The target is a DUF721 domain-containing protein from Bacteroidia, possibly a single domain of it.

Target sequence: MAGTNERKLGDLIKEFIRNHRLEDKITETRIMSSWEKVMGSSIALYTDHISIRKRTLIVKLRSSVLRNELHYAKKKIIRMINEELGTEAIDEVDFR

Starting nanobody, numbered sequentially along the chain: EVQLVESGGGLVQAGGSLRLSCVASGITSNLDYMAWYRQPPGNERDWVATIRGLRTDYADSVKGRFTVSRDNAKNTLYLQMNSLEPEDTATYYCWDVEDLIWGQGTLVTVSS

In silico complex, binder last:
Amino acid sequence: MAGTNERKLGDLIKEFIRNHRLEDKITETRIMSSWEKVMGSSIALYTDHISIRKRTLIVKLRSSVLRNELHYAKKKIIRMINEELGTEAIDEVDFR
Amino acid sequence: EVQLVESGGGLVQAGGSLRLSCVASGITSNLDYMAWYRQPPGNERDWVATIRGLRTDYADSVKGRFTVSRDNAKNTLYLQMNSLEPEDTATYYCWDVEDLIWGQGTLVTVSS
């Protein structure tokens, strides 16, 4: 039998968050911080609300042009946000 | 890998013209969906113009004065700015929509 690796603390925290569905309760502040880090401050300033529900990143943007533009980058946004959050938190983005 | 470098900014008097360039390097796409934004001093970055394929769209404040165009052979996006007004003073950024890459910006100052 292959040896068992000790889990890193970071891995245990990620698993705890997922297992207790804390992803839906990740505060708007943490989600917004990750969004700003990934997309930059200019796009973050257009963001009225951001949250995660049922593995969907929900982003309310006050610019219709930016909503249309970011729609075509959804796949890349999903990857970048999950990397920044350190877990596969989302598999979809909804721009409103 | 993809880098966008804007140039052509400077000081110009009201009523004047400038042409901005945005040269792309390391492109894995053909600049199909590109935009210009501008950030006035102390303000948010505002949309200026978009080019996607053959379609162009403009903000109302620049419509009729600004023209976006693309030269795929040179991997270059242009913004021709005519009849400039002091309110056009801003740092202008090109934006690769699909790659989510901003240029570093070029400053345009329009004096009265």

All structures and binding effects here are predicted by computation, and none has been measured in a laboratory.

Problem. If R55S and D57E were adopted in the starting nanobody, would they be worth keeping for binding purposes?

Solution. Yes, predicted binding improves. Both positions lie in CDR2, and neither holds a steady contact with the target before or after. The pair removes a positive charge and lengthens an acidic side chain, but the contacts do not explain the gain. This candidate becomes the reference, the best design so far, on which further edits are made and judged.

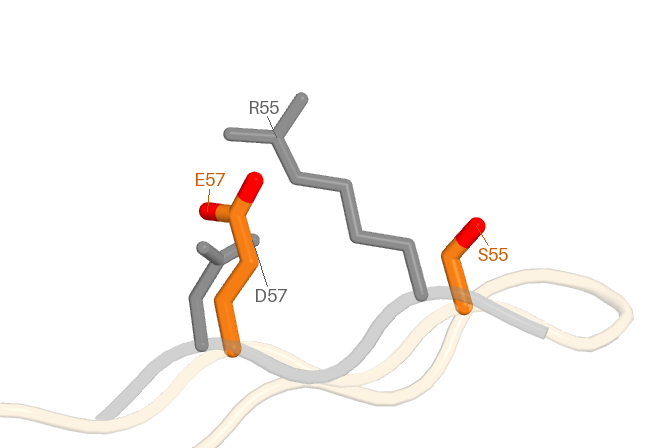
R55S and D57E, with old side chains gray and new ones orange; target residues, blue in these close-ups, are too distant to appear here. Each close-up shows one of several predicted models, with close polar atoms joined by dashes; only those that persist from model to model count as bonds in the text.

Problem. Explain how Y33F with L100R changes binding to the target.

Solution. The pair severely erodes predicted binding. In the reference, Tyr33 of CDR1 rests against the target's Glu69 and Tyr72, while Leu100 of CDR3 nestles among its Met39, Ala73, Lys76 and Ile77. The candidate has no reliable bound pose. Arginine plausibly suits that largely nonpolar patch poorly, though the loss of the Tyr33 hydroxyl may also matter. Neither edit is kept.

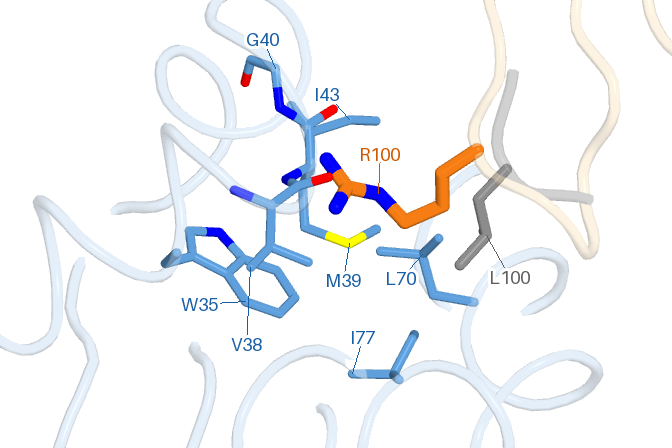
L100R laid onto the reference pose, with target residues including Met39, Ile43, Leu70 and Ile77.

Problem. Does T28D cost us anything in binding to the target?

Solution. Yes, a great deal of predicted binding is lost. Thr28 in CDR1 has no lasting contact with the target, yet with aspartate there the nanobody cannot be placed with confidence. The contacts offer no explanation, and Thr28 stays.

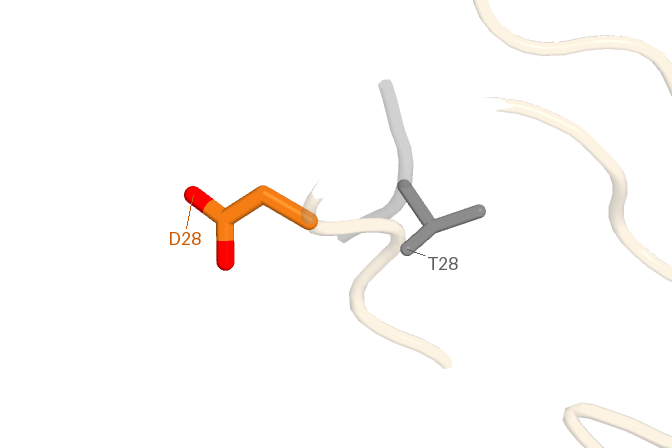
T28D laid onto the reference pose, with no target residue near enough to draw.

Problem. Predict the outcome of W95N and V97H on complex formation with the target.

Solution. Complex formation is predicted to be strongly disfavored. In the reference CDR3, Trp95 lies against the target's Ile43 and hydrogen bonds to its Glu69, which Val97 also touches. No convincing pose survives the edits. Asparagine cannot supply tryptophan's broad surface, and histidine is larger and more polar than valine, so either could be responsible. The reference stands.

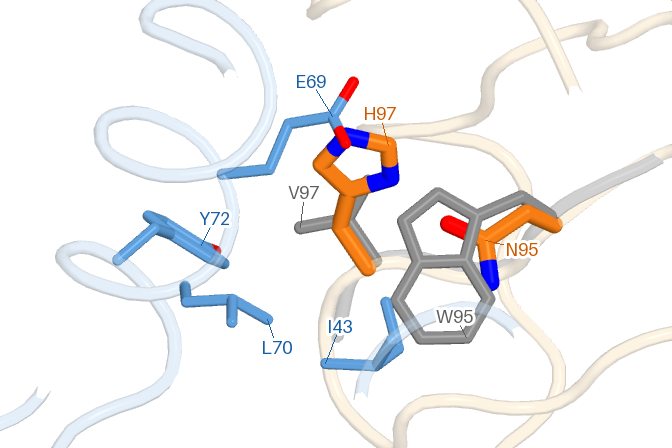
W95N and V97H laid onto the reference pose, near the target's Ile43, Glu69, Leu70 and Tyr72.

Problem. Would V97A be worth keeping for binding purposes?

Solution. No, predicted binding declines steeply. The binder's Val97 sits against the target's Glu69, and trimming it to alanine leaves no dependable pose. Because this edit stands alone, it suggests that valine's two methyl groups matter, perhaps by filling space at the interface or by supporting the shape of CDR3. Val97 is retained.

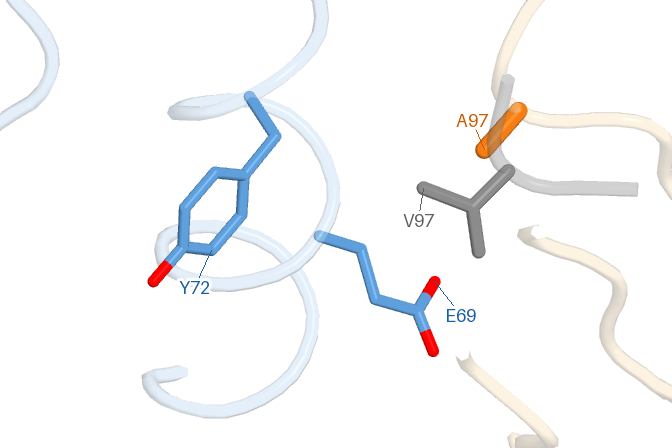
V97A beside the target's Glu69 and Tyr72.

Problem. How do Y33L and V97R together change binding?

Solution. They sharply erode predicted binding. The binder's Tyr33 and Val97 both meet the target's Glu69, with Tyr33 also reaching its Tyr72, but the candidate's placement is uncertain. Arginine might seem a natural partner for glutamate, yet a long, charged side chain may not fit where compact valine does. The loss of the ring at position 33 clouds that inference. Both edits are dropped.

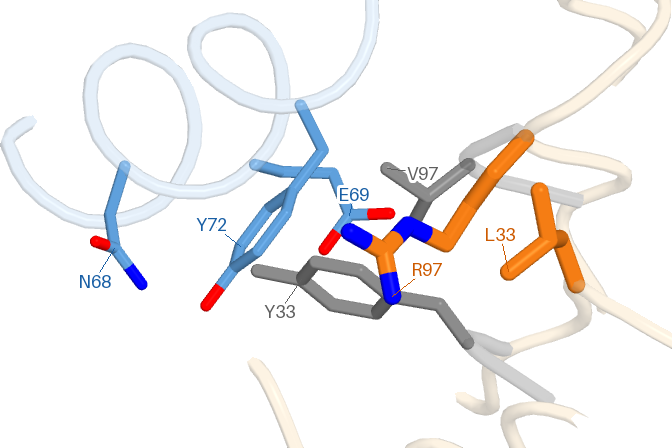
Y33L and V97R near the target's Asn68, Glu69 and Tyr72.

Problem. Is there a binding cost to Y33F with R52V?

Solution. Yes, the predicted loss is large. The binder's Tyr33 and, from CDR2, Arg52 both lean on the target's Tyr72, and the edited nanobody finds no trustworthy pose. Phenylalanine keeps the ring without its hydroxyl, while valine has far less reach than arginine. Their effects cannot be separated, and the reference is unchanged.

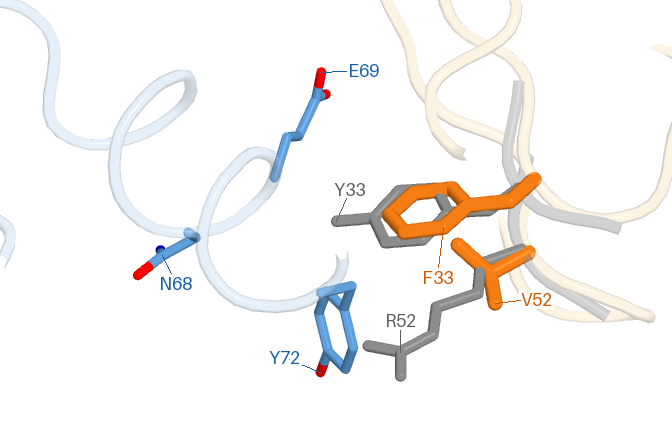
Y33F and R52V with the target's Asn68, Glu69 and Tyr72.

Problem. Predict the effect of R52K and L100F on complex formation.

Solution. The complex is predicted to be heavily disfavored. The reference sets Arg52 against the target's Tyr72 and Leu100 into the patch around its Met39 and Ile77, whereas the candidate has no clear binding position. Lysine preserves the charge and phenylalanine the nonpolar character, so broad chemical similarity is not enough. A rigid ring may fit the patch less well than leucine does. The pair is set aside.

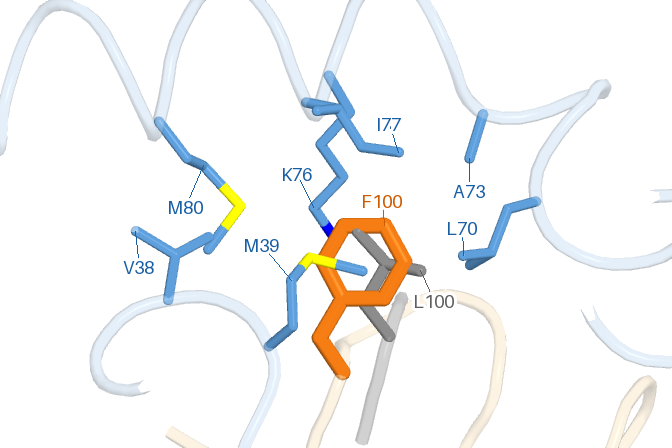
L100F among target residues including Met39, Ala73, Lys76, Ile77 and Met80.

Problem. If R52Q and L100Y were adopted, would they be worth keeping?

Solution. No, predicted binding falls a long way. The same reference contacts are at stake, Arg52 with the target's Tyr72 and Leu100 with its nonpolar patch, and again no credible pose emerges. Tyrosine would bring both bulk and a polar hydroxyl to that patch, although the removal of charge at position 52 could contribute. The reference stays.

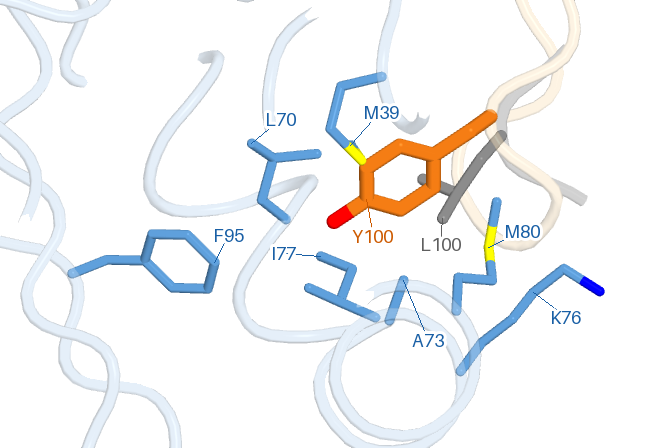
L100Y laid onto the reference pose, with target residues including Met39, Ala73, Lys76, Ile77 and Met80.

Problem. Explain briefly how Y33M with R52M changes binding.

Solution. The pair erodes predicted binding. The binder's Met33 still touches the target's Glu69 and Tyr72, and Met52 still touches Tyr72. Elsewhere in the binder, Trp95 trades its hydrogen bond to Glu69 for simple packing, Thr50 gains a hydrogen bond to that glutamate, and Leu100 loses the target's Ile77. Flexible methionines appear to keep the local contacts while letting the wider fit shift. Neither is carried forward.

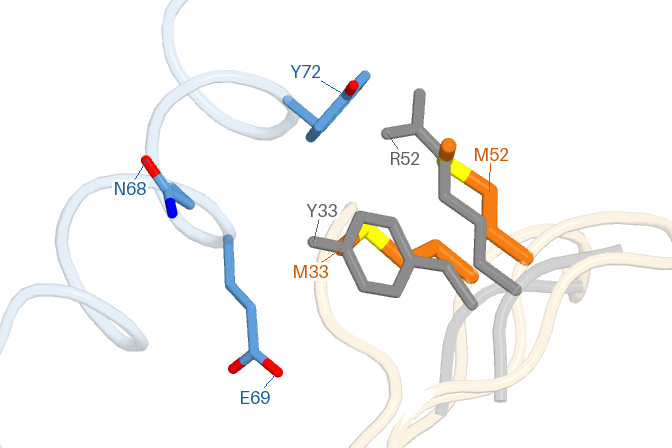
Y33M and R52M next to the target's Asn68, Glu69 and Tyr72.

Problem. Do R52K and L100A cost us anything in binding?

Solution. Yes, much of the predicted binding is lost. In place of the reference's contacts, Arg52 with the target's Tyr72 and Leu100 with its Met39, Ala73, Lys76 and Ile77, there is no well-defined pose. Alanine is probably too short to span that patch, though this pairing does not isolate it. The reference remains.

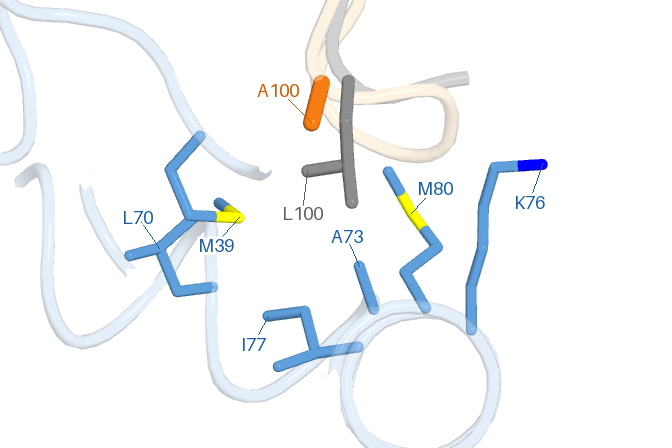
L100A laid onto the reference pose, with target residues including Met39, Ala73, Lys76 and Ile77.

Problem. Predict the outcome of D99Y on complex formation.

Solution. Complex formation is predicted to be favored. Position 99 in CDR3 only grazes the target's Lys76, whether it holds aspartate or tyrosine. The changes are next door: the binder's Leu100 now also reaches the target's Met80, while its Glu98 eases off the target's Tyr72. The gain may therefore come from a reseating of the loop. D99Y joins the reference.

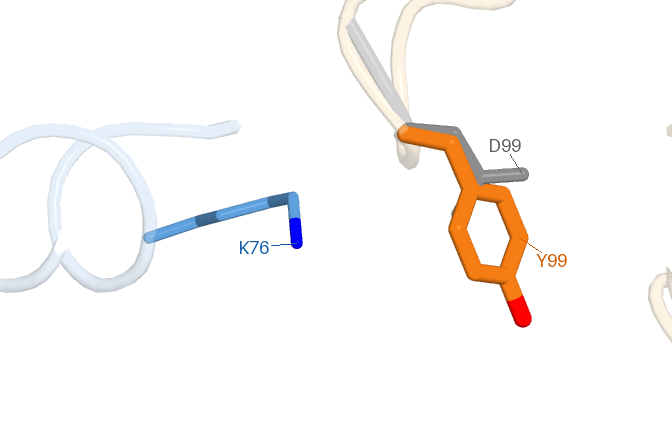
D99Y beside the target's Lys76.

Problem. Would E98I be worth adopting for binding purposes?

Solution. No, predicted binding drops sharply. Glu98 of CDR3 merely brushes the target's Tyr72 and Lys76, yet isoleucine there leaves the pose unresolved. Such light contacts explain little, though a bulky hydrophobic side chain might disturb the loop between Val97 and Leu100. The edit is discarded.

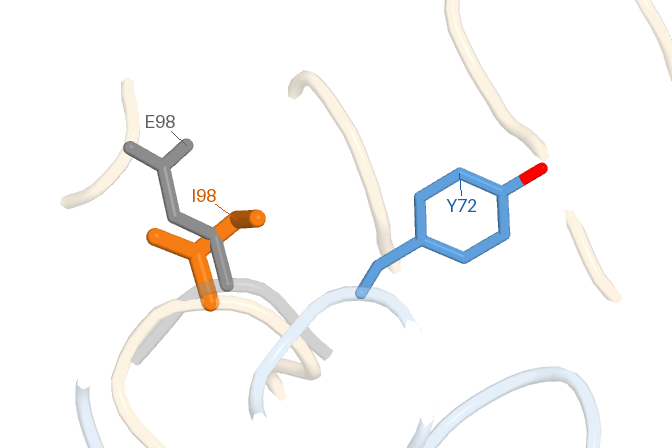
E98I beside the target's Tyr72.

Problem. How do R52K and E98A change binding to the target?

Solution. They boost predicted binding. The binder's Lys52 gives up the steady contact that arginine made with the target's Tyr72, and Ala98 skims the target's Tyr72 and Lys76 much as glutamate did. No new contact accounts for the gain, and neither edit can be credited alone. Both enter the reference. Since lysine is tolerated here, the earlier losses involving R52K more likely arose from replacing Leu100.

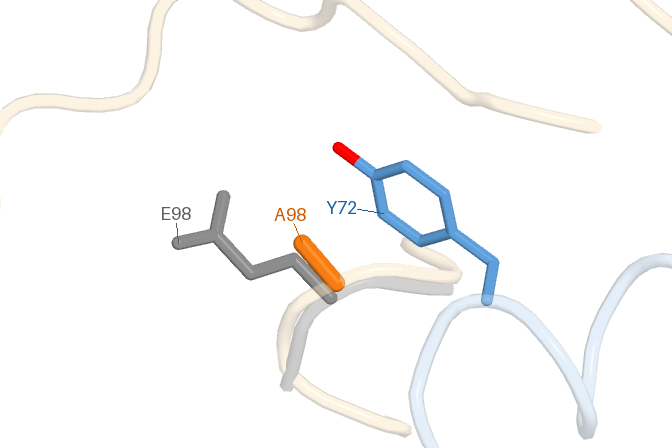
E98A beside the target's Tyr72.

Problem. Does V97W carry a cost in binding?

Solution. Yes, a heavy one is predicted. The reference's Val97 fits against the target's Glu69 and Tyr72, and with tryptophan no secure pose is found. As alanine also fares badly on its own, this site seems to need a side chain close to valine's size and shape. Val97 stays.

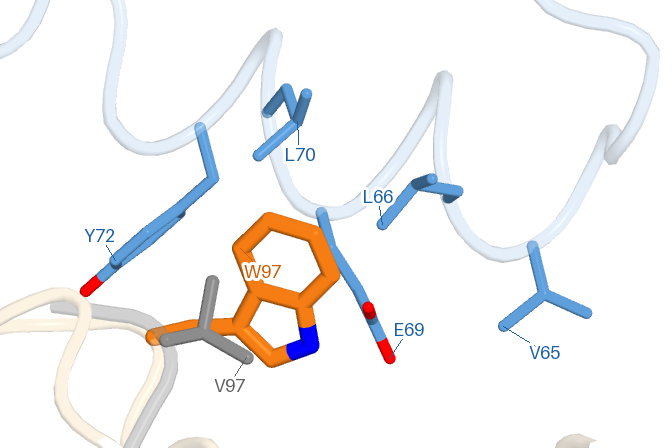
V97W laid onto the reference pose, near the target's Val65, Leu66, Glu69, Leu70 and Tyr72.

Problem. Predict what Y33L with A98F does to complex formation.

Solution. Complex formation is predicted to be strongly disfavored. The binder's Leu33 keeps the target's Tyr72 but loses its Glu69, and Phe98 only brushes its Lys76. The binder's Trp95 loses its hydrogen bond to Glu69 and gains contact with the target's Leu66 and Leu70. Its Tyr37 stops packing against Glu69 and its Val97 leaves Tyr72, although its Thr50 gains a hydrogen bond to Glu69. The new contacts apparently cannot offset this rearrangement, which either edit could cause. The reference is retained.

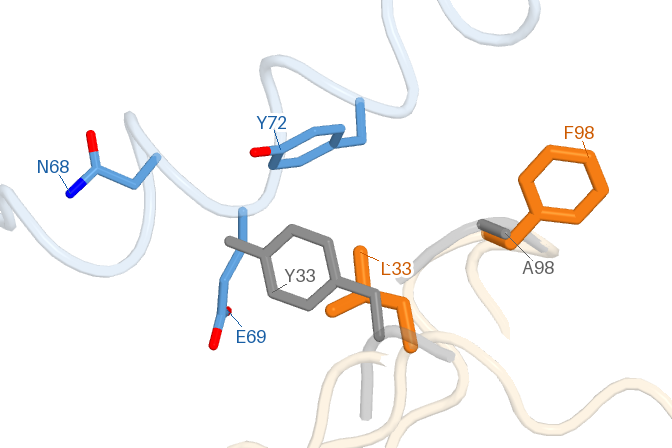
Y33L and A98F with the target's Asn68, Glu69 and Tyr72.

The best design overall carries R52K, R55S, D57E, E98A and D99Y. It is predicted to bind far better than the starting nanobody, with moderate confidence in the modelled interface.

Final sequence: EVQLVESGGGLVQAGGSLRLSCVASGITSNLDYMAWYRQPPGNERDWVATIKGLSTEYADSVKGRFTVSRDNAKNTLYLQMNSLEPEDTATYYCWDVAYLIWGQGTLVTVSS

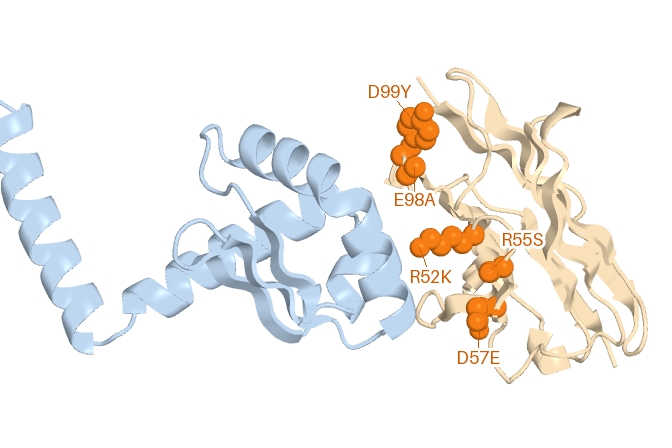
The final complex, with the target pale blue, the binder pale orange and side chains that differ from the start as orange spheres.

The predictions favor a binder that surrounds Glu69 on the target's helical face. That takes hydrogen-bonding aromatics at Tyr37 and Trp95, the latter also covering the target's Ile43, plus Tyr33 and a compact Val97 against Glu69 and Tyr72. Leu100 supplies a medium-sized aliphatic side chain for the target's Met39, Ala73, Lys76, Ile77 and Met80. Framework contacts, untested by edits, complete the interface: the binder's Glu44 forms a salt bridge with Arg62, its Arg45 and Asp46 hydrogen bond to Ser42 and Tyr46 between them, and its Trp47 rests on Val65.

The favored edits lie at the margins: Tyr99, Lys52 with Ala98, and Ser55 with Glu57. The predictions argue against resizing Val97, placing bulky hydrophobic residues at 98 or putting aspartate at 28. They also discourage replacing Tyr33, Trp95 or Leu100, though those residues are only ever changed alongside another.